Scientist: The target is the bacterial flagellar export chaperone FlgN: MPETHSETAATIARILADLIAEHETLLQAARAHRAALARADRAAIAEAIRAQADSIERIRDLDTLRRNTFGQTISVLDLAATLPDAPRRRVLELAARLREIIQSVRDEQNIVAIASQSLLAHMEGMLQQVAARLNHAGTYGRLGRVDACSTVVSGIDLTR

The starting design is a 63-residue minibinder: MISKSEKKNLEKYIFVGIFLLYILLDLFKFLDDDDDDDVEEIKAAIKELIAALEEFEKEQKKK

Co-folded model of the target and the binder:
Amino acid sequence: MPETHSETAATIARILADLIAEHETLLQAARAHRAALARADRAAIAEAIRAQADSIERIRDLDTLRRNTFGQTISVLDLAATLPDAPRRRVLELAARLREIIQSVRDEQNIVAIASQSLLAHMEGMLQQVAARLNHAGTYGRLGRVDACSTVVSGIDLTR
Amino acid sequence: MISKSEKKNLEKYIFVGIFLLYILLDLFKFLDDDDDDDVEEIKAAIKELIAALEEFEKEQKKK
């Protein structure tokens, strides 16, 4: 009966489309976060973090819905294999689009994470310098290096 | 000097980043992209963010 396959395909496609839309929203917020960091705009940074947190929570809810609806171990290829040709092509096109946007989100997150590490290393460098004057450089075993700040600083400067 | 609200924003961002990376691991598995390189990069990023959060919290406890 094609009606059961049609309902399953529509549900898969809606979840994928919603995931795509929320990842696009997240990507825009991450880009706004990066831009706010570059100009040291504290209010914009806080807003970008809030927007990212809101979007991530909706993505988590959609991913939970996916797992509860279709199972925790099934892949999109397995789901698509149960569908007639036209709905299968549509589901696979949406999955490819989702993969692309996730990679963009990951790339942007990676840039912001590097900026965050550079800020922490800058703060630790100041503490390390004070500690060296008072006693041993007790590293500081996580980062342990002052030069980590200089590797990233030229593009992103979060000091006043 | 970084204000207390700026430190709180940085801590929140680190939490949010860790959360996102765990969700992305789950989504990569669903999209049948459990290839070693992508997954290992995300796992390494999670470990680095957790370490950064632990260091940040240690500084807060010292006042």
């Amino acid at each position: 009966m094609p009606e059961t396959h049609s309902e399953t395909a529509a549900t898969i496609a809606r979840i994928l489309a919603d995931l795509i839309a929320e990842h696009e929203t997240l990507l825009q917020a991450a880009r706004a976060h990066r831009a706010a960091l570059a100009r040291a705009d504290r209010a914009a940074i806080a807003e970008a973090i809030r927007a990212q947190a809101d979007s991530i929570e909706r993505i988590r809810d959609l991913d939970t819905l996916r797992r509860n609806t279709f199972g925790q171990t099934i892949s999109v290829l397995d789901l698509a294999a149960t569908l007639p040709d036209a709905p299968r092509r549509r589901v696979l096109e949406l999955a490819a689009r989702l993969r692309e946007i996730i990679q963009s989100v990951r790339d942007e997150q990676n840039i912001v994470a590097i900026a965050s590490q550079s800020l922490l290393a800058h703060m630790e460098g100041m503490l390390q310098q004070v500690a060296a004057r008072l006693n041993h450089a007790g590293t500081y075993g996580r980062l342990g290096r002052v030069d980590a700040c200089s590797t990233v600083v030229s593009g992103i400067d979060l000091t006043r | 000097m970084i204000s207390k609200s700026e430190k709180k924003n940085l801590e929140k961002y680190i939490f949010v980043g860790i959360f996102l990376l765990y969700i992305l691991l789950d989504l990569f598995k669903f999209l049948d992209d459990d290839d070693d390189d992508d997954v290992e990069e995300i796992k390494a990023a999670i470990k680095e963010l957790i370490a950064a959060l632990e260091e940040f919290e240690k500084e807060q406890k010292k006042k």

Where does it sit?

Colleague: Its first helix lies along the target's helices, meeting hydrophobic residues such as target I49, I56, I102 and L120, with target R42, R66 and R67 supplying salt bridges. Its second helix reaches target R106. All the structures and outcomes here are predictions, untested by experiment. Each design is built on the best so far, the template, and compared with it.

Scientist: Do I14->W and F19->H together weaken or strengthen binding?

Colleague: They greatly weaken predicted binding, leaving no reliable pose. In the template, binder F19 rests on target I56, while binder I14 only grazes target L120. A more polar histidine may suit that isoleucine poorly, but the bulky tryptophan could also be responsible.

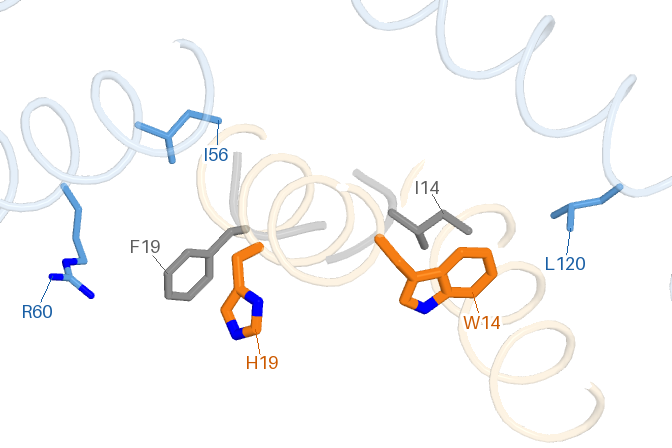
F19->H and I14->W are laid onto the template's pose, with old side chains gray, new ones orange, and target I56, R60 and L120 blue. The close-ups each come from a single predicted structure, whose polar contacts are dashed; the discussion ignores those that don't recur across predictions.

Scientist: What's the binding verdict on V16->L with L31->Q?

Colleague: Unfavorable: much weaker predicted binding, with no dependable placement. Binder V16 originally meets target A53, and binder L31 nestles against target A95, L98 and R99. Crowding at the first site or polarity at the second could explain it.

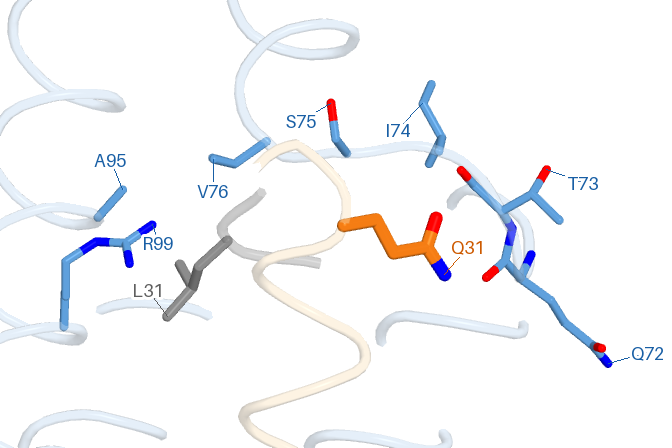
L31->Q is laid onto the template's pose near target V76, A95 and R99.

Scientist: Does the E48->I design bind less or more avidly than the template?

Colleague: About equally, by prediction, so it isn't kept. Either side chain, on the second helix, only brushes target Q117, which probably leaves its chemistry little influence.

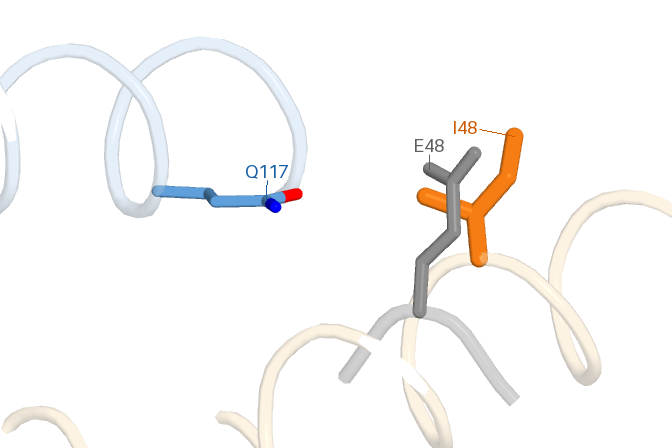
E48->I is shown beside target Q117.

Scientist: Describe how the design with F19->N and I42->M binds.

Colleague: It is predicted to bind far more weakly than the template, and its pose is uncertain. Asparagine removes the ring that covers target I56, while flexible methionine replaces a branched side chain against target R106. Either could loosen the fit.

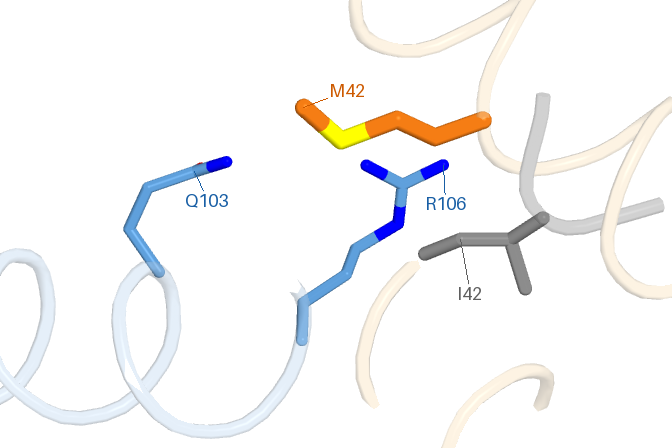
I42->M is laid onto the template's pose near target Q103 and R106.

Scientist: Any binding penalty from M1->W with D32->W?

Colleague: Yes, a large predicted penalty. Binder position 1 has no lasting contact either way. In the binder's loop, D32 lies against target L77, whereas W32 meets target R99, and the pose moves. The larger residue may be hard to accommodate, though its effect isn't isolated.

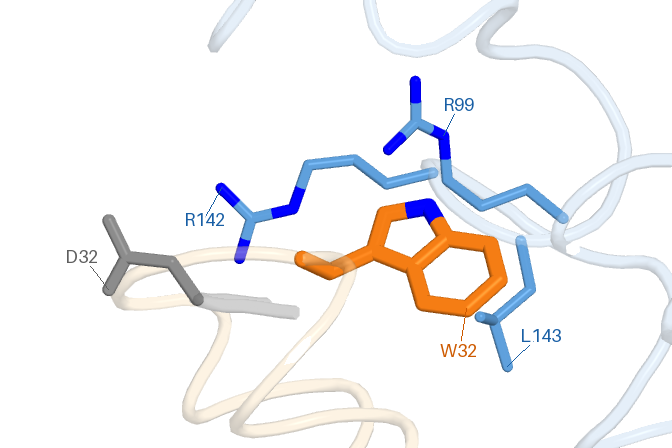
D32->W is shown near target R99, R142 and L143, with the old binder laid onto the new pose.

Scientist: What is the expected affinity change for D26->E with E54->V?

Colleague: A large predicted decrease, with no trustworthy pose. Binder D26 forms salt bridges with target R66 and R67, close to the like-charged target D63. Glutamate keeps the charge but reaches farther, perhaps upsetting that arrangement. Binder E54 has no stable target contact, but valine there could destabilize the second helix.

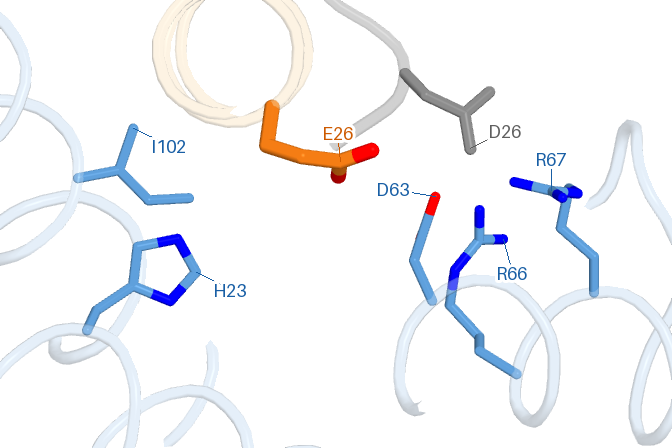
D26->E is laid onto the template's pose near target D63, R66 and R67.

Scientist: Does N9->L weaken or strengthen binding?

Colleague: Neither; predicted binding is steady. Leucine keeps the asparagine's contact with target I49 and adds target A46, but that extra hydrophobic contact brings no clear benefit.

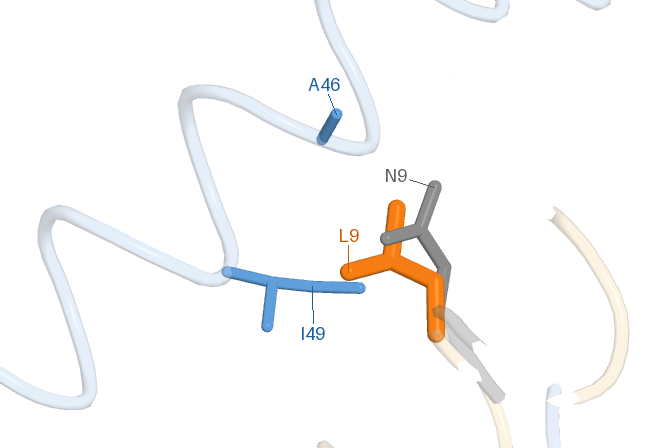
N9->L is shown with target A46 and I49.

Scientist: What's the verdict on L10->E?

Colleague: Indifferent: no real change in computed binding. Leucine's packing against target L119 and L120 gives way to a hydrogen bond with target S116, which may compensate.

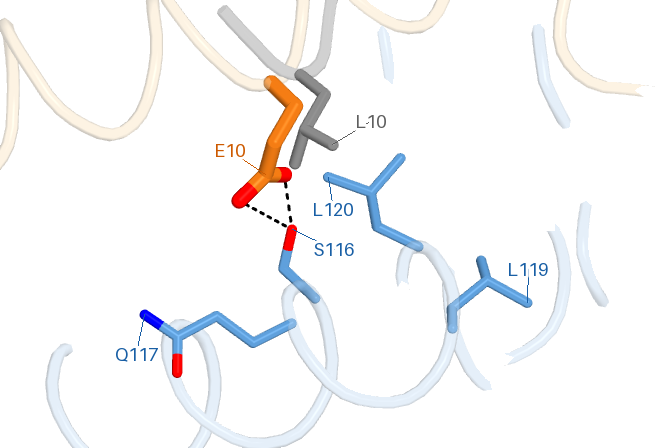
L10->E is shown with target S116, Q117, L119 and L120.

Scientist: Does the F30->I design bind less or more avidly?

Colleague: Far less avidly, by prediction, and it can't be placed with confidence. Binder F30 fits among target R66, S75, V76 and L79, and makes a backbone hydrogen bond to that valine. A smaller, branched isoleucine probably cannot fill the ring's space, and might unsettle the backbone pairing too.

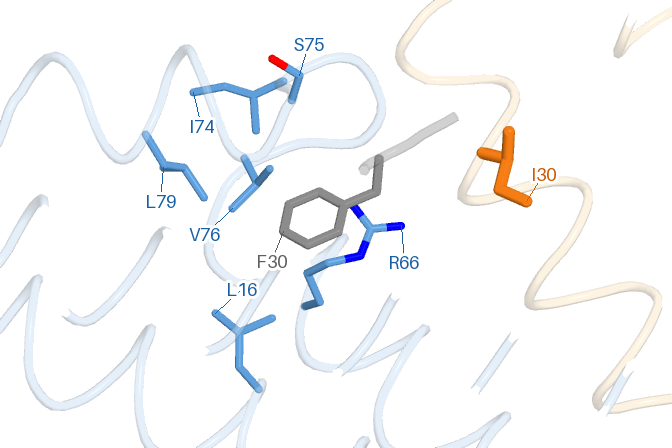
F30->I is laid onto the template's pose among target R66, S75, V76 and L79.

Scientist: How does the design with L20->E and E54->L compare?

Colleague: Its modelled binding is weaker, so the starting design remains the template. Binder L20 touches target L26, I56 and Q109. Glutamate keeps target I56 and hydrogen-bonds to target Q109, but loses the leucine. The pose shifts, and binder E41 loses its salt bridge to target R106. A charge in hydrophobic surroundings is a plausible cause, though position 54, still without a stable contact, changes too.

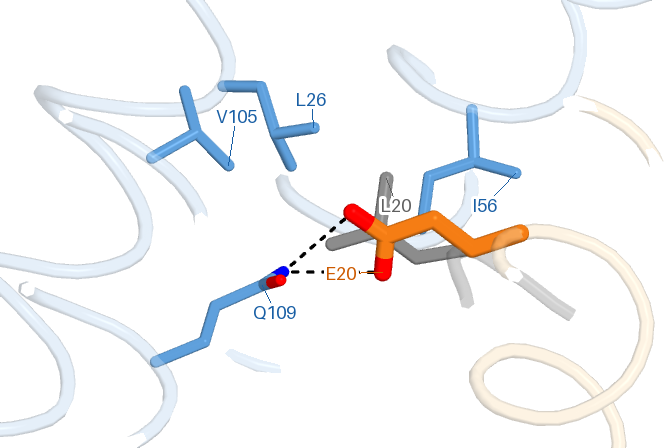
L20->E is shown with target L26, I56, V105 and Q109.

Scientist: Any binding penalty from M1->N with E6->W?

Colleague: None; it's a predicted bonus, and this becomes the template. Binder E6 forms a salt bridge with target R42. Tryptophan gives that up but spreads across target A40, R42, I45, L119 and M123, while binder S5 and N9 gain contacts nearby. Covering this largely hydrophobic patch probably outweighs the charge pair. Position 1 still makes no lasting contact, but the gain belongs to the two substitutions together.

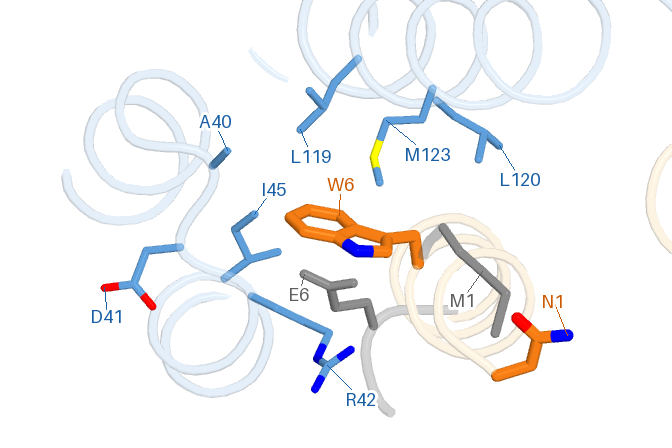
E6->W and M1->N are shown with target A40, R42, I45, L119 and M123.

Scientist: What affinity change is expected for L20->I with L31->F?

Colleague: A predicted decrease. Both positions keep their packing partners, with binder I20 adding target Q109 and binder F31 adding target I102. However, the backbone hydrogen bond to target R99 disappears, and binder K12, V16 and F19 lose contacts as binder L21 and I23 gain them. Shape seems to matter even when both residues stay hydrophobic.

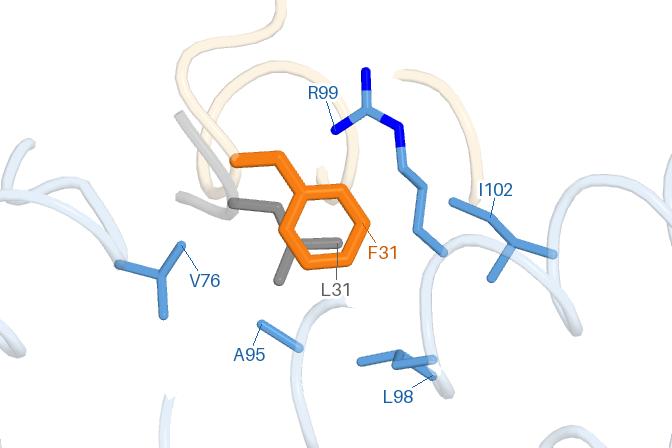
L31->F is shown with target A95, L98, R99 and I102.

Scientist: Does L24->V weaken or strengthen binding?

Colleague: Neither, according to the prediction. The shorter valine loses target R106 but still reaches target I102, suggesting that this position's arginine contact is dispensable. The template keeps leucine.

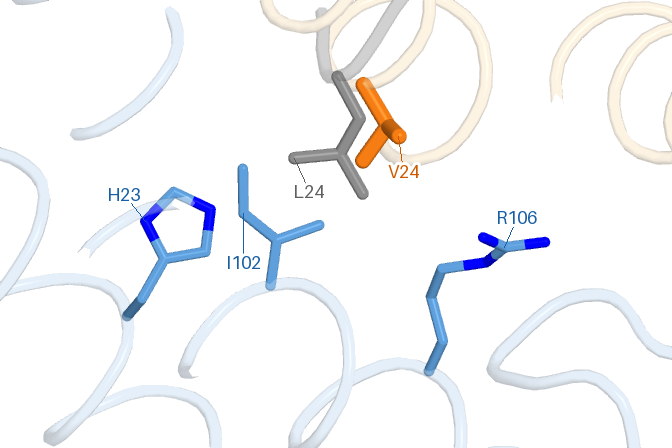
L24->V is shown with target H23, I102 and R106.

Scientist: What's the binding verdict on L10->M with D26->K?

Colleague: Unfavorable: weaker predicted binding. Methionine retains the current template's contacts with target S116 and L120 and adds target Q117. Lysine forfeits the salt bridges to target R66 and R67 and puts a positive charge near the latter. That reversal is the likelier cause, though it isn't tried alone.

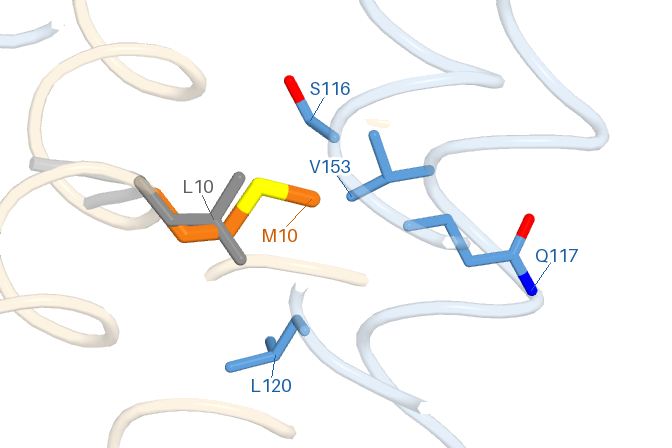
L10->M is shown with target S116, Q117 and L120.

Scientist: Does the L10->Y design bind less or more avidly?

Colleague: More avidly, by prediction, and it becomes the template. Tyrosine keeps leucine's contacts with target S116 and L120, and both touches and hydrogen-bonds to target Q117. A ring with a polar tip seems suited to this mixed surface, offering packing and hydrogen bonding at once. Binder K63 also gains a salt bridge to target E124.

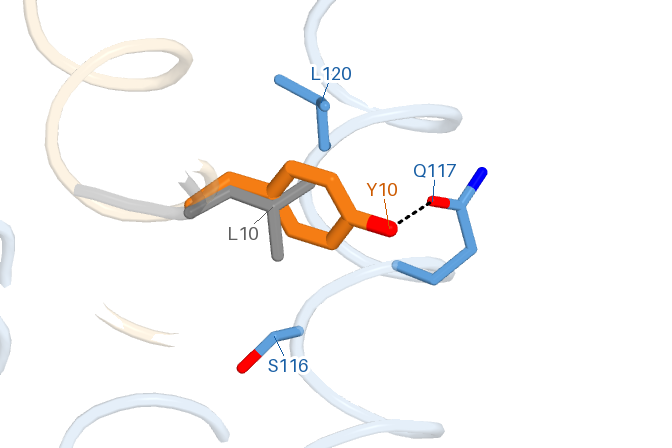
L10->Y is shown with target S116, Q117 and L120.

Scientist: Describe how the I2->P design binds.

Colleague: It is predicted to bind much as the template does, and isn't kept. Binder I2 rests on target R160, whereas proline only skims target R42 and L127. Binder W6 also loses target I45. The contacts don't explain why these losses cost so little.

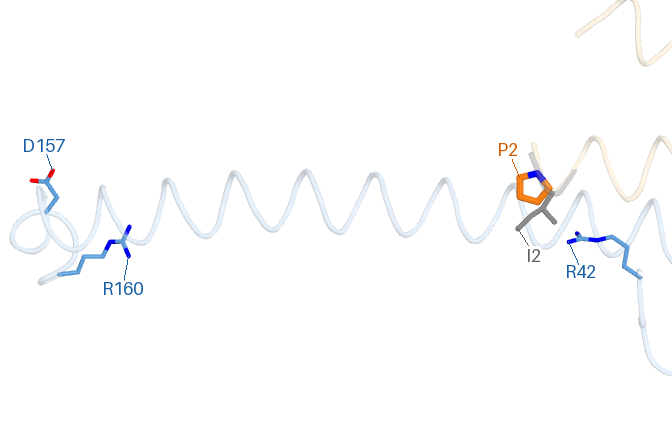
I2->P is shown with target R42, D157 and R160.

Scientist: Any binding penalty from L24->H with D26->S?

Colleague: Yes, a predicted penalty. Histidine keeps leucine's contact with target I102 and adds a hydrogen bond to target H23. Serine trades aspartate's salt bridges for hydrogen bonds to target D63 and R66. Those may be a poor replacement for charge pairing, or histidine may be costly to bury.

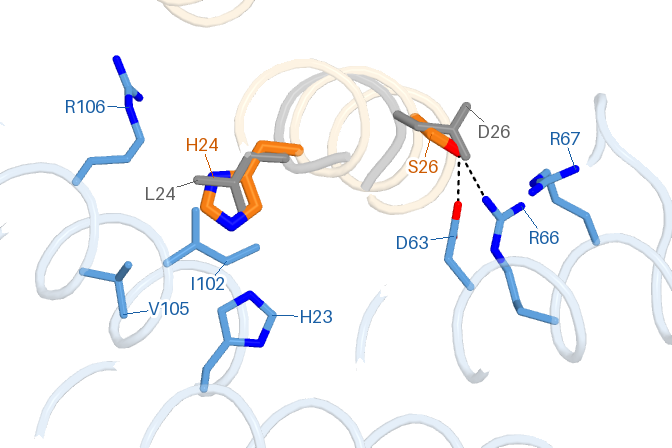
L24->H and D26->S are shown with target H23, D63, R66, R67 and I102.

Scientist: What is the expected affinity change for I42->A?

Colleague: A decrease is predicted. Binder I42 leans on target R106, which alanine scarcely reaches. Binder E41 also stops packing against that arginine, and binder L27 loses target L19 and I102. The isoleucine's bulk and shape may help seat both helices.

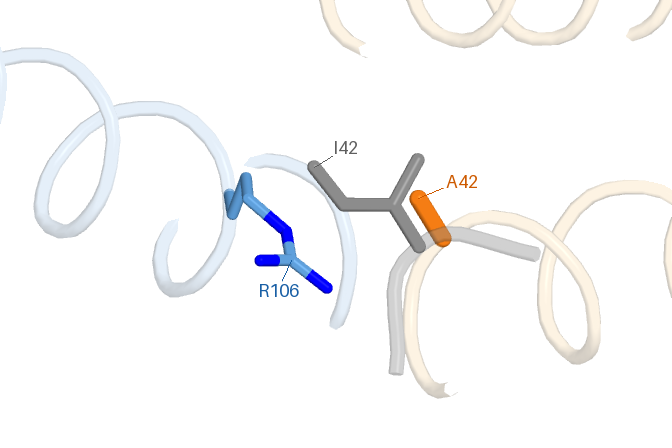
I42->A is shown beside target R106.

Scientist: Which design is best overall?

Colleague: The one carrying M1->N, E6->W and L10->Y, which has a confidently modelled interface and is predicted to bind far better than the start: NISKSWKKNYEKYIFVGIFLLYILLDLFKFLDDDDDDDVEEIKAAIKELIAALEEFEKEQKKK

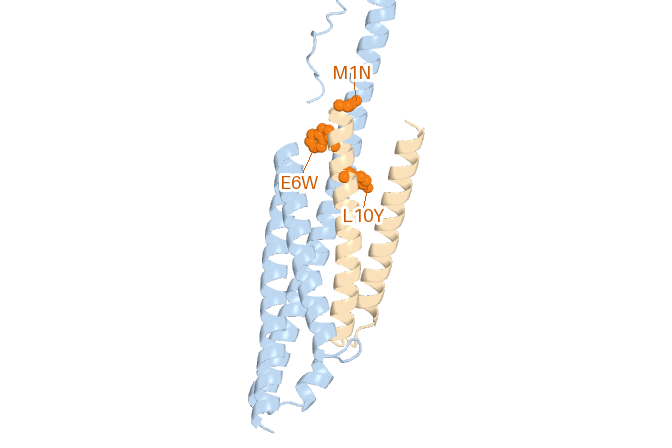
The whole final complex shows the target in pale blue and the binder in pale orange, with the side chains from M1->N, E6->W and L10->Y as orange spheres.

Scientist: So what does this target want from a binder?

Colleague: The predictions favor a largely hydrophobic helix face with aromatic residues near both ends. At one end, binder W6, introduced alongside N1, covers the patch around target I45 and M123, and binder Y10 combines packing with a hydrogen bond to target Q117. At the other, binder F30 fits beside target V76 and L79. On the second helix, binder I42 supports the contact with target R106.

They also favor keeping binder F19, L20 and L31 as hydrophobic contacts, and the short, acidic D26 facing target R66 and R67, although that evidence comes from paired substitutions. Binder positions 2, 9, 24 and 48 each tolerate the single substitution tried, without gain. The predictions argue against shrinking binder F30 or I42 and, less certainly, against polar residues at 19, 20 or 31, altered length or charge at 26, and a bulky residue at 32.